# Designing a minibinder against a putative CheW protein

A protein surface that mixes nonpolar side chains with exposed strand backbone poses two chemical problems. The nonpolar groups need a partner of matching shape to shield them from water, while the backbone needs precisely placed hydrogen bonds, here among charged neighbors. The putative chemotaxis protein CheW from Nitrospirota presents such a surface to an 85-residue minibinder. All structures and binding outcomes described here are computed predictions, and none comes from an experiment.

Target sequence: MMASTVEQRQSGAPPASEHSPSAVPSRICLLTLGGELFAIDLRHIREVFELESVTPVPGMPASLVGVANLRGTVVPLADLRPQLGLPAADVPKYAVVVRYGARQVGILVDEVPEIRTIHADDLLAASARGVTESRPFLSGLLKIEDRMSGMVEVSRLLASVEGAIH

Starting binder sequence: PFSFFSSSEKRKLKEGLLEEFKKLDAPFEYVVILFARFAPPENLEKIFEVLKKEAKKPSTHRYIPLEELLKSSLSIKEEFEKKRQ

Modelled complex:
Amino acid sequence: MMASTVEQRQSGAPPASEHSPSAVPSRICLLTLGGELFAIDLRHIREVFELESVTPVPGMPASLVGVANLRGTVVPLADLRPQLGLPAADVPKYAVVVRYGARQVGILVDEVPEIRTIHADDLLAASARGVTESRPFLSGLLKIEDRMSGMVEVSRLLASVEGAIH
Amino acid sequence: PFSFFSSSEKRKLKEGLLEEFKKLDAPFEYVVILFARFAPPENLEKIFEVLKKEAKKPSTHRYIPLEELLKSSLSIKEEFEKKRQ
Repeated sequence: MMASTVEQRQSGAPPASEHSPSAVPSRICLLTLGGELFAIDLRHIREVFELESVTPVPGMPASLVGVANLRGTVVPLADLRPQLGLPAADVPKYAVVVRYGARQVGILVDEVPEIRTIHADDLLAASARGVTESRPFLSGLLKIEDRMSGMVEVSRLLASVEGAIH
Repeated sequence: PFSFFSSSEKRKLKEGLLEEFKKLDAPFEYVVILFARFAPPENLEKIFEVLKKEAKKPSTHRYIPLEELLKSSLSIKEEFEKKRQ
């Protein structure tokens, strides 16, 4: 009698067209820093907190504001506004915990971040605008309705916090 | 070597709190290394104590769940759409 080993697995191969244009994340976390918008792939966002306080660590650069215990993990808190040349008038109320491997940094933000779904057509080339020259952690620009956001590459953002991008 | 520690910084840390440094998990080690990069060596023990004390505190910060973020995001989107009329 015939064995039941018939084709089944090879029909599961993904369509080739979905691989090339889908390098863009489908969901992002949209955060506001000094009136500018930055988008981070939601897969790199651990959690978001409204802060009660920040525990200072003495003798640090202005961008390393301190630490907080966020659901059992001590997380360093970074304010990127001074290094970006952005206004830093308000005390930040929220931390967006960005993660890349064991590296976790809470980015202090002005307002509660938004979660948005995006498509490849929303992404614009950044190199024509010079945006990445002043923001080396950006990989492009992202159009969201009638607003524009920088698209963040998380490993470069964390390197900026760590001081590797002077 | 670890990217944030020099040999002299590692020696001073060893002099102060070597046994506790050996017990660090990776997220806590990252935080220690990050701050040590910018600190003079004489401050390393003080920084380590601040971080250890923070690790022992109960967290009082309000976790914002994804569902709440999604709801507020929809409200913001709807407000922008109304203003475009």

Each step applies substitutions, chosen by a script, to the working design, meaning the best design so far, and is judged against it.

## Step 1: Y to W at position 63, K to G at 77, F to A at 80

My guess, from the prediction, is that these substitutions leave binding about unchanged. Binder W63 lies against target E47, F49 and R71, as the tyrosine does, and adds a hydrogen bond to E47. Binder G77 removes a positive charge near target R116, while A80 gives up contact with target R147. Gains and losses may cancel, and the starting design stays.

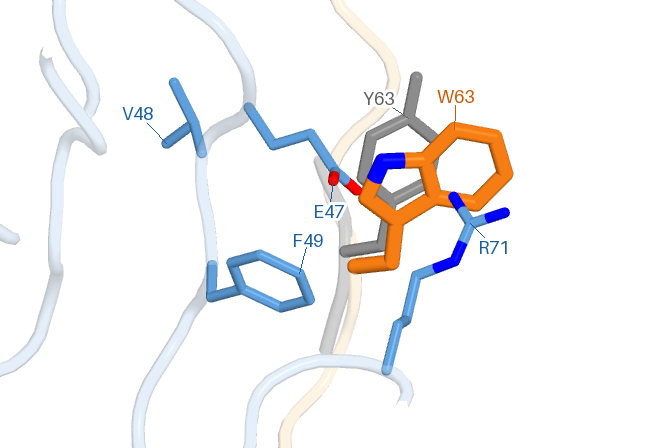
Y to W at position 63 beside target E47, F49 and R71, with the old side chain gray, the new one orange and target residues blue. Each close-up shows one of several predicted models, with close polar atoms joined by dashes; a bond that most other predictions lack is treated as absent in the text.

## Step 2: F to Y at position 4, A to G at 55, Y to Q at 63

With these substitutions, the modeled complex holds about as before. Binder Q63 reaches the same three target residues as tyrosine, suggesting that a ring is unnecessary there. Binder G55 keeps its backbone hydrogen bond to target N69, and residue 4 shifts from target E162 to R103. None is retained.

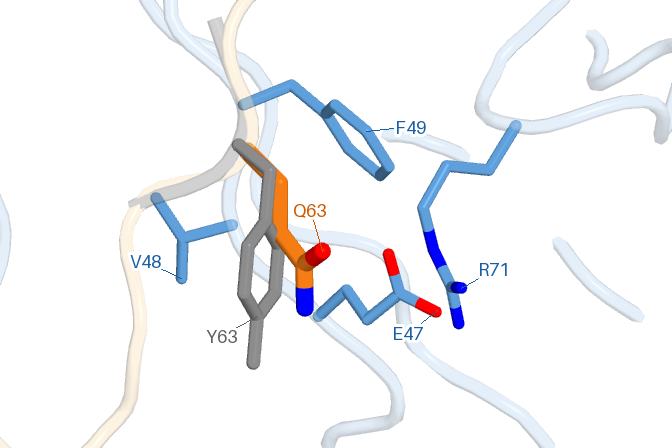
Y to Q at position 63, with target E47, F49 and R71.

## Step 3: F to M at position 4, K to I at 57, H to W at 61

As far as predicted binding goes, this combination is severely detrimental and is discarded. In the working design, binder H61 nestles among target L51, E52, S53, A68 and L70, hydrogen bonding to the E52 backbone, and the backbone of binder K57 bonds to target N69. Tryptophan may be too bulky here, but the variant cannot be placed reliably, so the cause is uncertain.

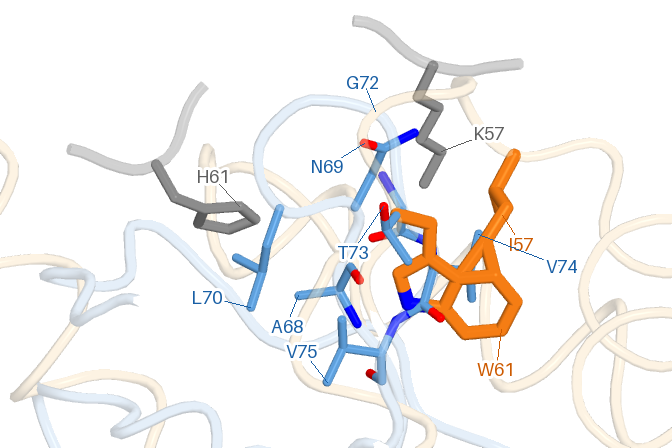
H to W at position 61 and K to I at 57, overlaid on the earlier design's pose near target A68, N69 and L70.

## Step 4: F to I at position 4, R to G at 37, R to K at 84

What is modeled here appears to leave binding essentially unaffected. Binder residues 4 and 37 lose their contacts with target E162, and residue 84 loses a salt bridge to target D146. These interactions seem dispensable, perhaps because water readily replaces them. The working design stands.

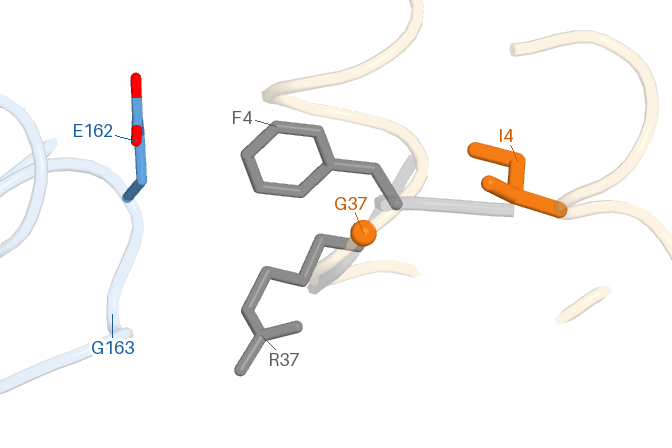
R to G at position 37 and F to I at 4, with target E162 and G163.

## Step 5: L to I at position 44, Y to S at 63, I to V at 64

Were the binder to take on these substitutions, the expected result would be improved binding. On the binder strand, S63 releases target R71 and hydrogen bonds to E47. Binder V64 sheds side-chain packing but keeps its backbone pairing with target V48, while binder P65 and L66 gain contacts with target E47 and L42, respectively. Smaller side chains may let this segment settle better, although binder I44, which has no persistent target contact, could contribute indirectly.

All three are carried forward. In models of the new working design, the binder's last helix also sits differently, with I76 and F80 against target V48 and V112.

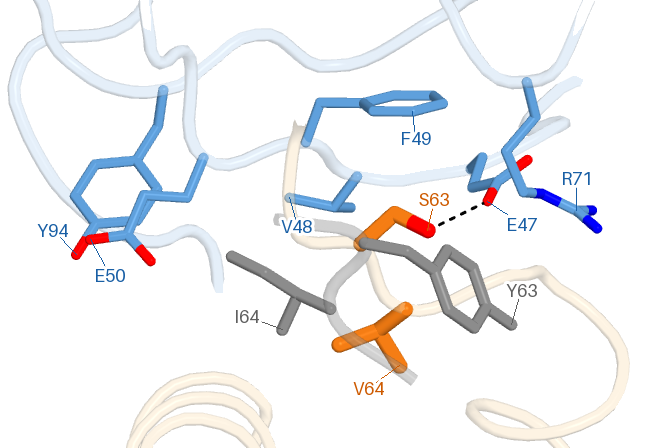
Y to S at position 63 and I to V at 64, with target E47, V48, F49 and R71.

## Step 6: K to Y at position 56, S to F at 63, K to F at 77

Introduced into this binder, these aromatic residues are a predicted setback and are dropped. Binder F63 regains target R71 but cannot hydrogen bond to E47, and binder L66 loses its backbone pairing with target R46. This fits the idea that bulk at 63 unsettles the neighboring chain. Binder F77 meets target R116 and binder Y56 makes no lasting contact, but their effects cannot be separated out.

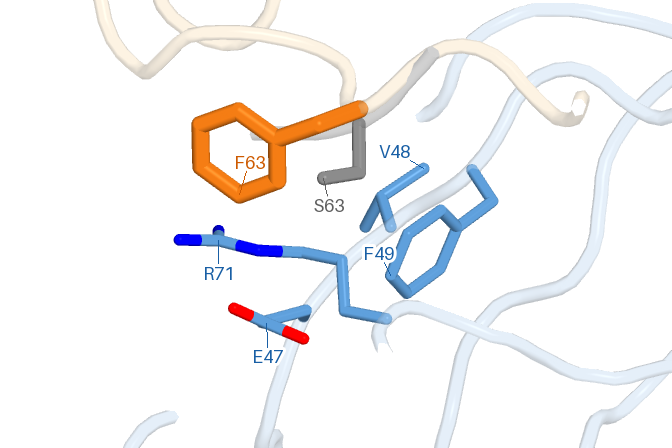
S to F at position 63, with target E47, F49 and R71.

## Step 7: H to N at position 61, R to M at 62, F to L at 80

My reading of the model is that binding scarcely changes. Binder N61 packs less widely than histidine, yet keeps the hydrogen bond to the target E52 backbone and adds one to N69. Binder M62 loses the salt bridge to target E50 while preserving their backbone pairing, so that charge appears optional. Binder L80 still covers target Y94 and V112. The working design stays.

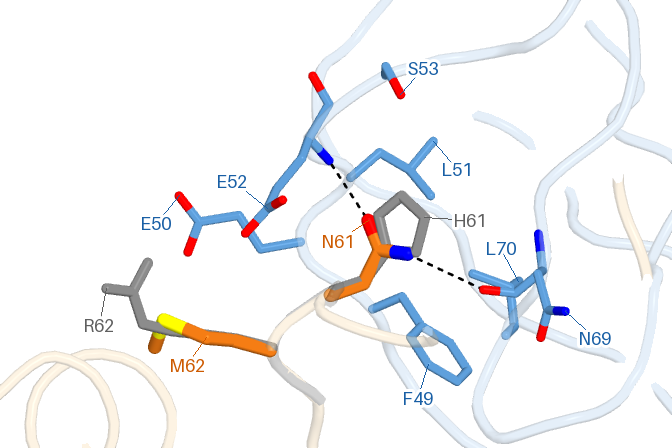
H to N at position 61 and R to M at 62, with target E50, E52 and N69.

## Step 8: L to F at position 51, A to L at 55, L to Y at 66

With these larger side chains, the complex is predicted to remain about as stable. Binder F51 extends beyond target V67 to V57 and V74, and binder L55 also reaches V74. Binder Y66 preserves the contacts with target L42 and R46. The added nonpolar contact brings no evident benefit, and nothing is adopted.

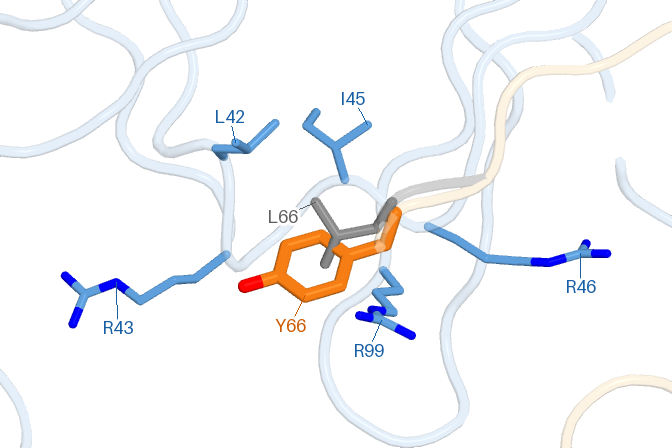
L to Y at position 66, with target L42, I45 and R46.

## Step 9: F to S at position 38, H to A at 61, L to M at 70

For computed binding, this set is detrimental and is set aside. Binder F38 covers the nonpolar target residues M60, P61 and L64, whereas serine contacts I165 and H166 instead. Binder A61 loses the histidine's hydrogen bond and only grazes the target. Either loss could outweigh the closer contact of binder M70 with target L42.

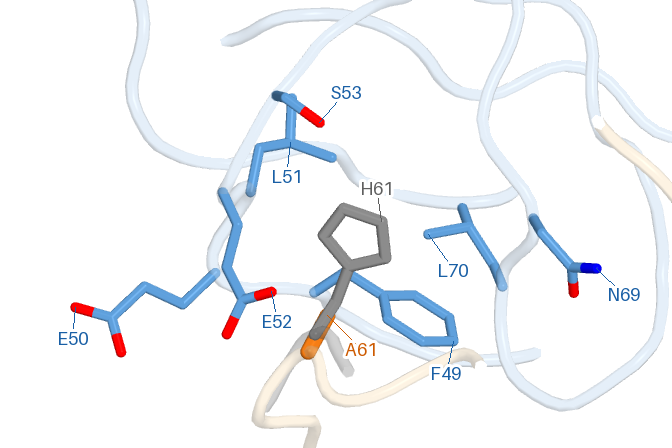
H to A at position 61, with target F49, E52 and L70.

## Step 10: L to Y at position 34, E to L at 54, K to R at 56

The combination modeled in this case appears to impair binding. Binder E54 hydrogen bonds to target T55 and the N69 backbone, which a leucine side chain cannot do. Binder Y34 and its neighbor F35 both lose target P76, and binder R56 finds no regular partner. Lost polar bonds or disturbed packing could be responsible, and the variant is dropped.

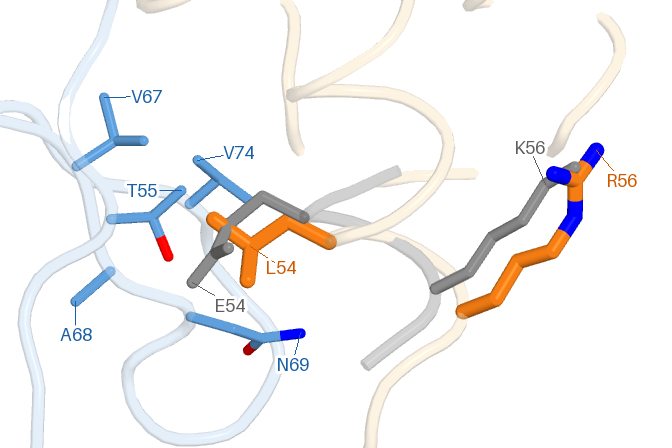
E to L at position 54 and K to R at 56, with target T55, V67 and N69.

## Step 11: A to F at position 39, S to L at 59, I to W at 76

Were the binder to adopt this set, it would be expected to bind less well. Binder F39 gains packing against target G59 and M60, and binder W76 adds target C29 and I45. However, binder L59 lacks the hydroxyl that bonds to the backbone of target N69 and R71. The extra bulk may fail to repay that loss, or may itself distort the fit. None is kept.

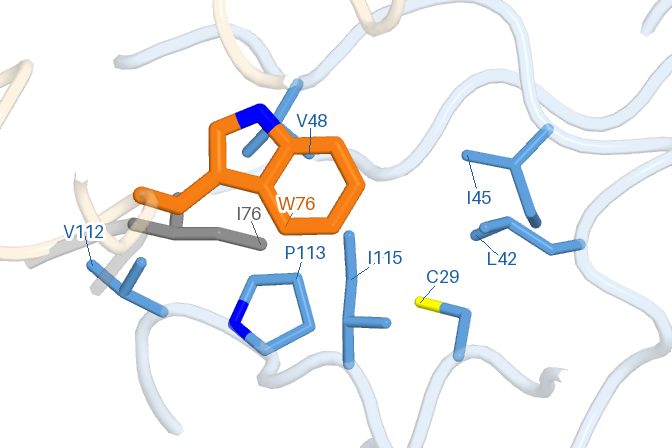
I to W at position 76, with target C29, I45, V48 and V112.

## Step 12: Y to L at position 30, I to L at 47, H to Q at 61

Introduced together, these substitutions are a major setback for predicted binding and are discarded. In the working design, binder Y30 rests against target R103 and V105 and hydrogen bonds to E162, binder I47 touches target V57, and binder H61 bonds to the target E52 backbone. Disturbing all three sites may be too much, but the variant yields no dependable arrangement to inspect.

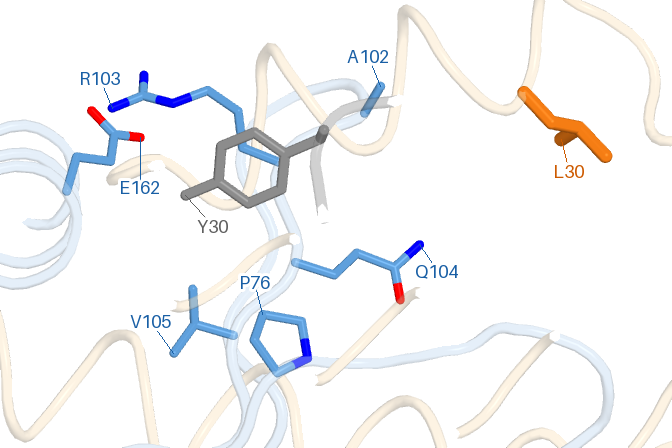
Y to L at position 30, overlaid on the earlier design's pose near target R103, V105 and E162.

## Step 13: V to T at position 31, K to P at 56, E to D at 67

My guess from the computation is that binding stays about the same. Binder T31, similar in shape to valine, keeps contact with target V74 and P76 and adds a hydrogen bond to the V74 backbone. That bond may offset the cost of taking a hydroxyl out of water. Binder residues 56 and 67 have only glancing contacts to lose. The working design stands.

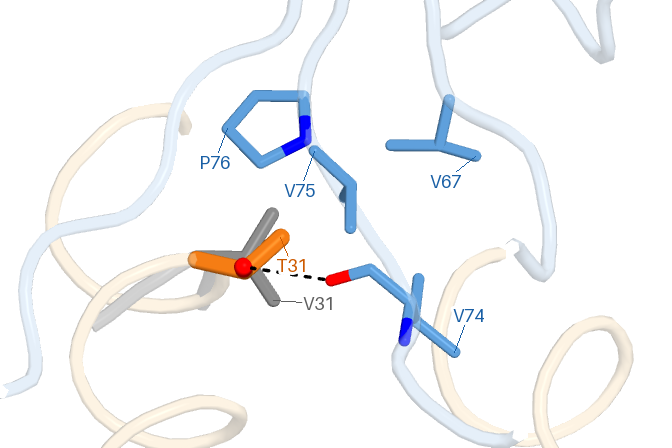
V to T at position 31, with target V74 and P76.

## Step 14: V to D at position 31, A to W at 39, P to L at 65

Owing to these substitutions, the predicted complex weakens sharply, and they are rejected. Binder D31 would put a charge where valine meets target V74 and P76, a costly setting for a carboxylate. Binder W39 adds bulk near target M60, and binder L65 replaces the proline lying against target E47. Without a trustworthy model of the complex, charge burial is only one plausible explanation.

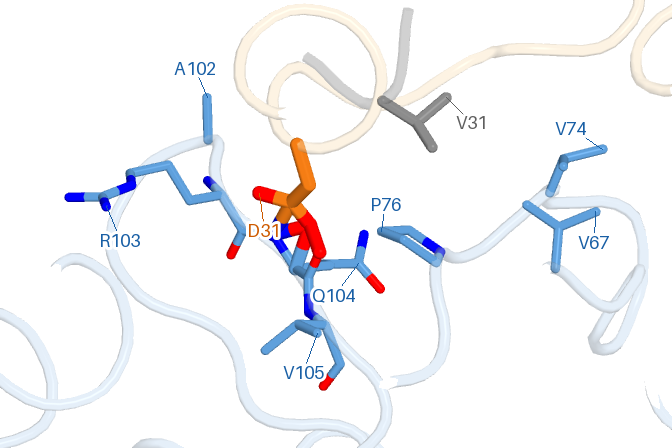
V to D at position 31, with target V67, V74 and P76.

## Step 15: R to K at position 37, R to Y at 62, I to K at 76

As far as modeled binding goes, this trio is detrimental and is not retained. Binder K37 and Y62 keep their hydrogen bonds to the backbone of target E162 and E50, respectively. The salt bridge to E50 disappears, but step 7 tolerates that. Suspicion falls more on binder K76, which abandons the isoleucine's nonpolar seat on target V48, V112, P113 and I115.

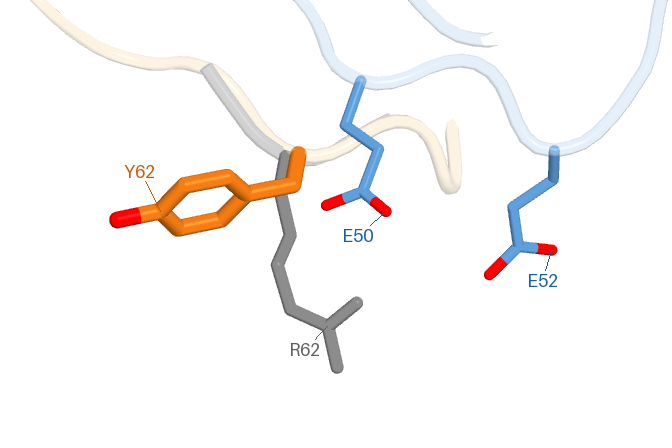
R to Y at position 62, with target E50 and E52.

## Step 16: L to V at position 34, F to M at 38, L to K at 70

What is modeled here appears to impair binding, so the working design stays. Binder V34 keeps target L64 but loses P76 and E162, while binder M38 keeps target M60 and P61 but loses L64. Shrinking both may leave this patch poorly covered. Binder K70 adds a backbone hydrogen bond to target R27, but also brings a like charge near it.

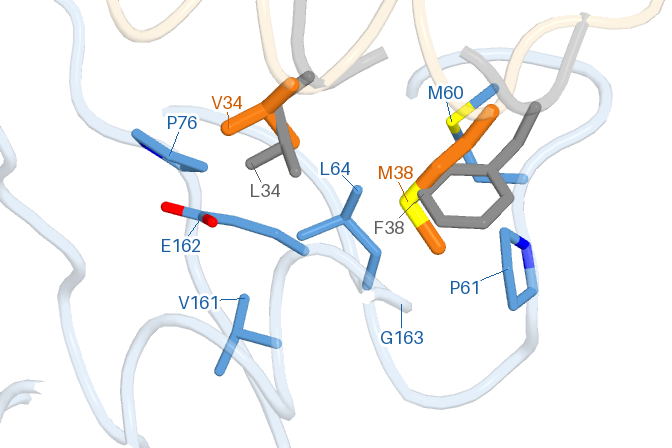
F to M at position 38 and L to V at 34, with target M60, P61, L64 and P76.

## Step 17: F to Y at position 4, A to R at 55, T to A at 60

Were the binder to take on these changes, predicted binding would hardly shift. Binder R55 keeps the backbone hydrogen bond to target N69, as glycine and leucine do, and adds contact with V74. Binder Y4 leaves target A102 and R103, and binder residue 60 still only brushes target E52. Nothing is carried forward.

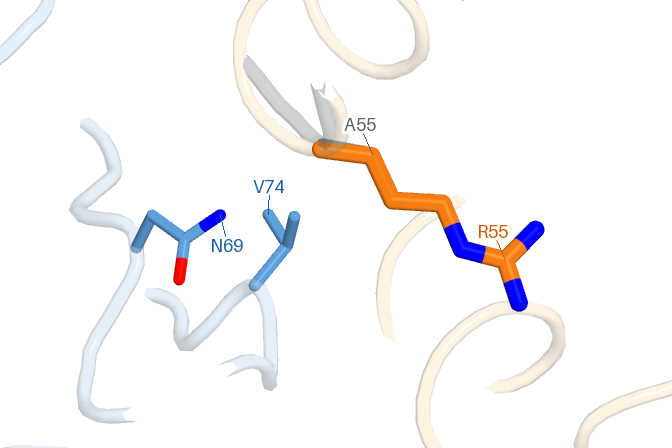
A to R at position 55, with target N69 and V74.

## Step 18: L to V at position 34, R to L at 62, S to G at 63

Introduced into this binder, these substitutions are a predicted improvement, and all are kept. Binder G63 trades the serine's contacts with target E47 and F49 for a backbone hydrogen bond to R71, perhaps helped by glycine's flexibility. Binder L62 keeps its backbone pairing with target E50 without the salt bridge. With F38 still beside it, binder V34 touches both target L64 and P76, unlike in step 16. No single substitution can claim the gain.

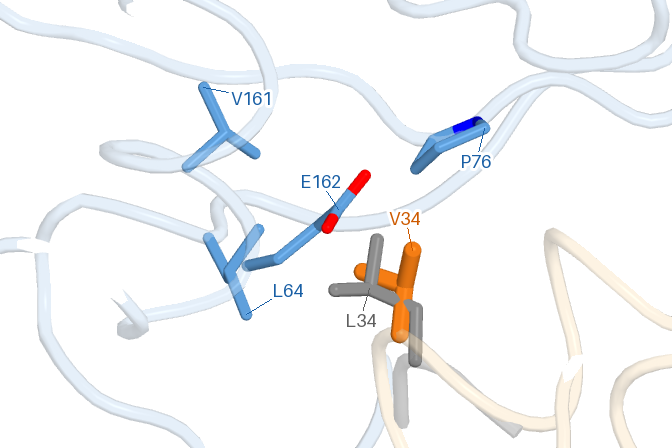
L to V at position 34, with target L64, P76 and E162.

## What this target wants from a binder

The design from step 18 is the best overall and is predicted to bind better than the start. It carries L to V at position 34, L to I at 44, R to L at 62, Y to G at 63 and I to V at 64.

Final binder sequence: PFSFFSSSEKRKLKEGLLEEFKKLDAPFEYVVIVFARFAPPENIEKIFEVLKKEAKKPSTHLGVPLEELLKSSLSIKEEFEKKRQ

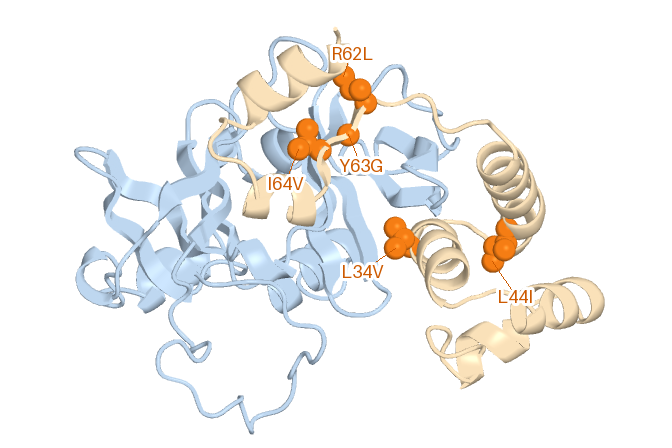
The final complex, with the target pale blue, the binder pale orange and side chains that differ from the start as orange spheres.

Because the substitutions come in groups, preferences at single positions are inferences. The predictions favor nonpolar cover over target M60, L64, V67, V74 and P76, supplied by binder V31, V34 or L34, F35 and F38, with Y30 alongside bonding to target E162. They also favor nonpolar residues at binder positions 76 and 80, facing target V48 and V112.

Between these patches, the favored designs keep binder E54, S59 and H61, whose polar side chains bond to target backbone. Asparagine is tolerated at 61, whereas variants containing alanine, glutamine or tryptophan fare worse. Binder residues 62, 64 and 66 pair through their backbones with target E50, V48 and R46, and both predicted gains include a small residue, serine or glycine, at binder position 63.

The predictions argue against charge at binder positions 31 and 76, smaller replacements for F38, and leucine at 54 or 59. Extra bulk earns little on its own, and the salt bridge from position 62 appears expendable as long as the backbone pairing remains.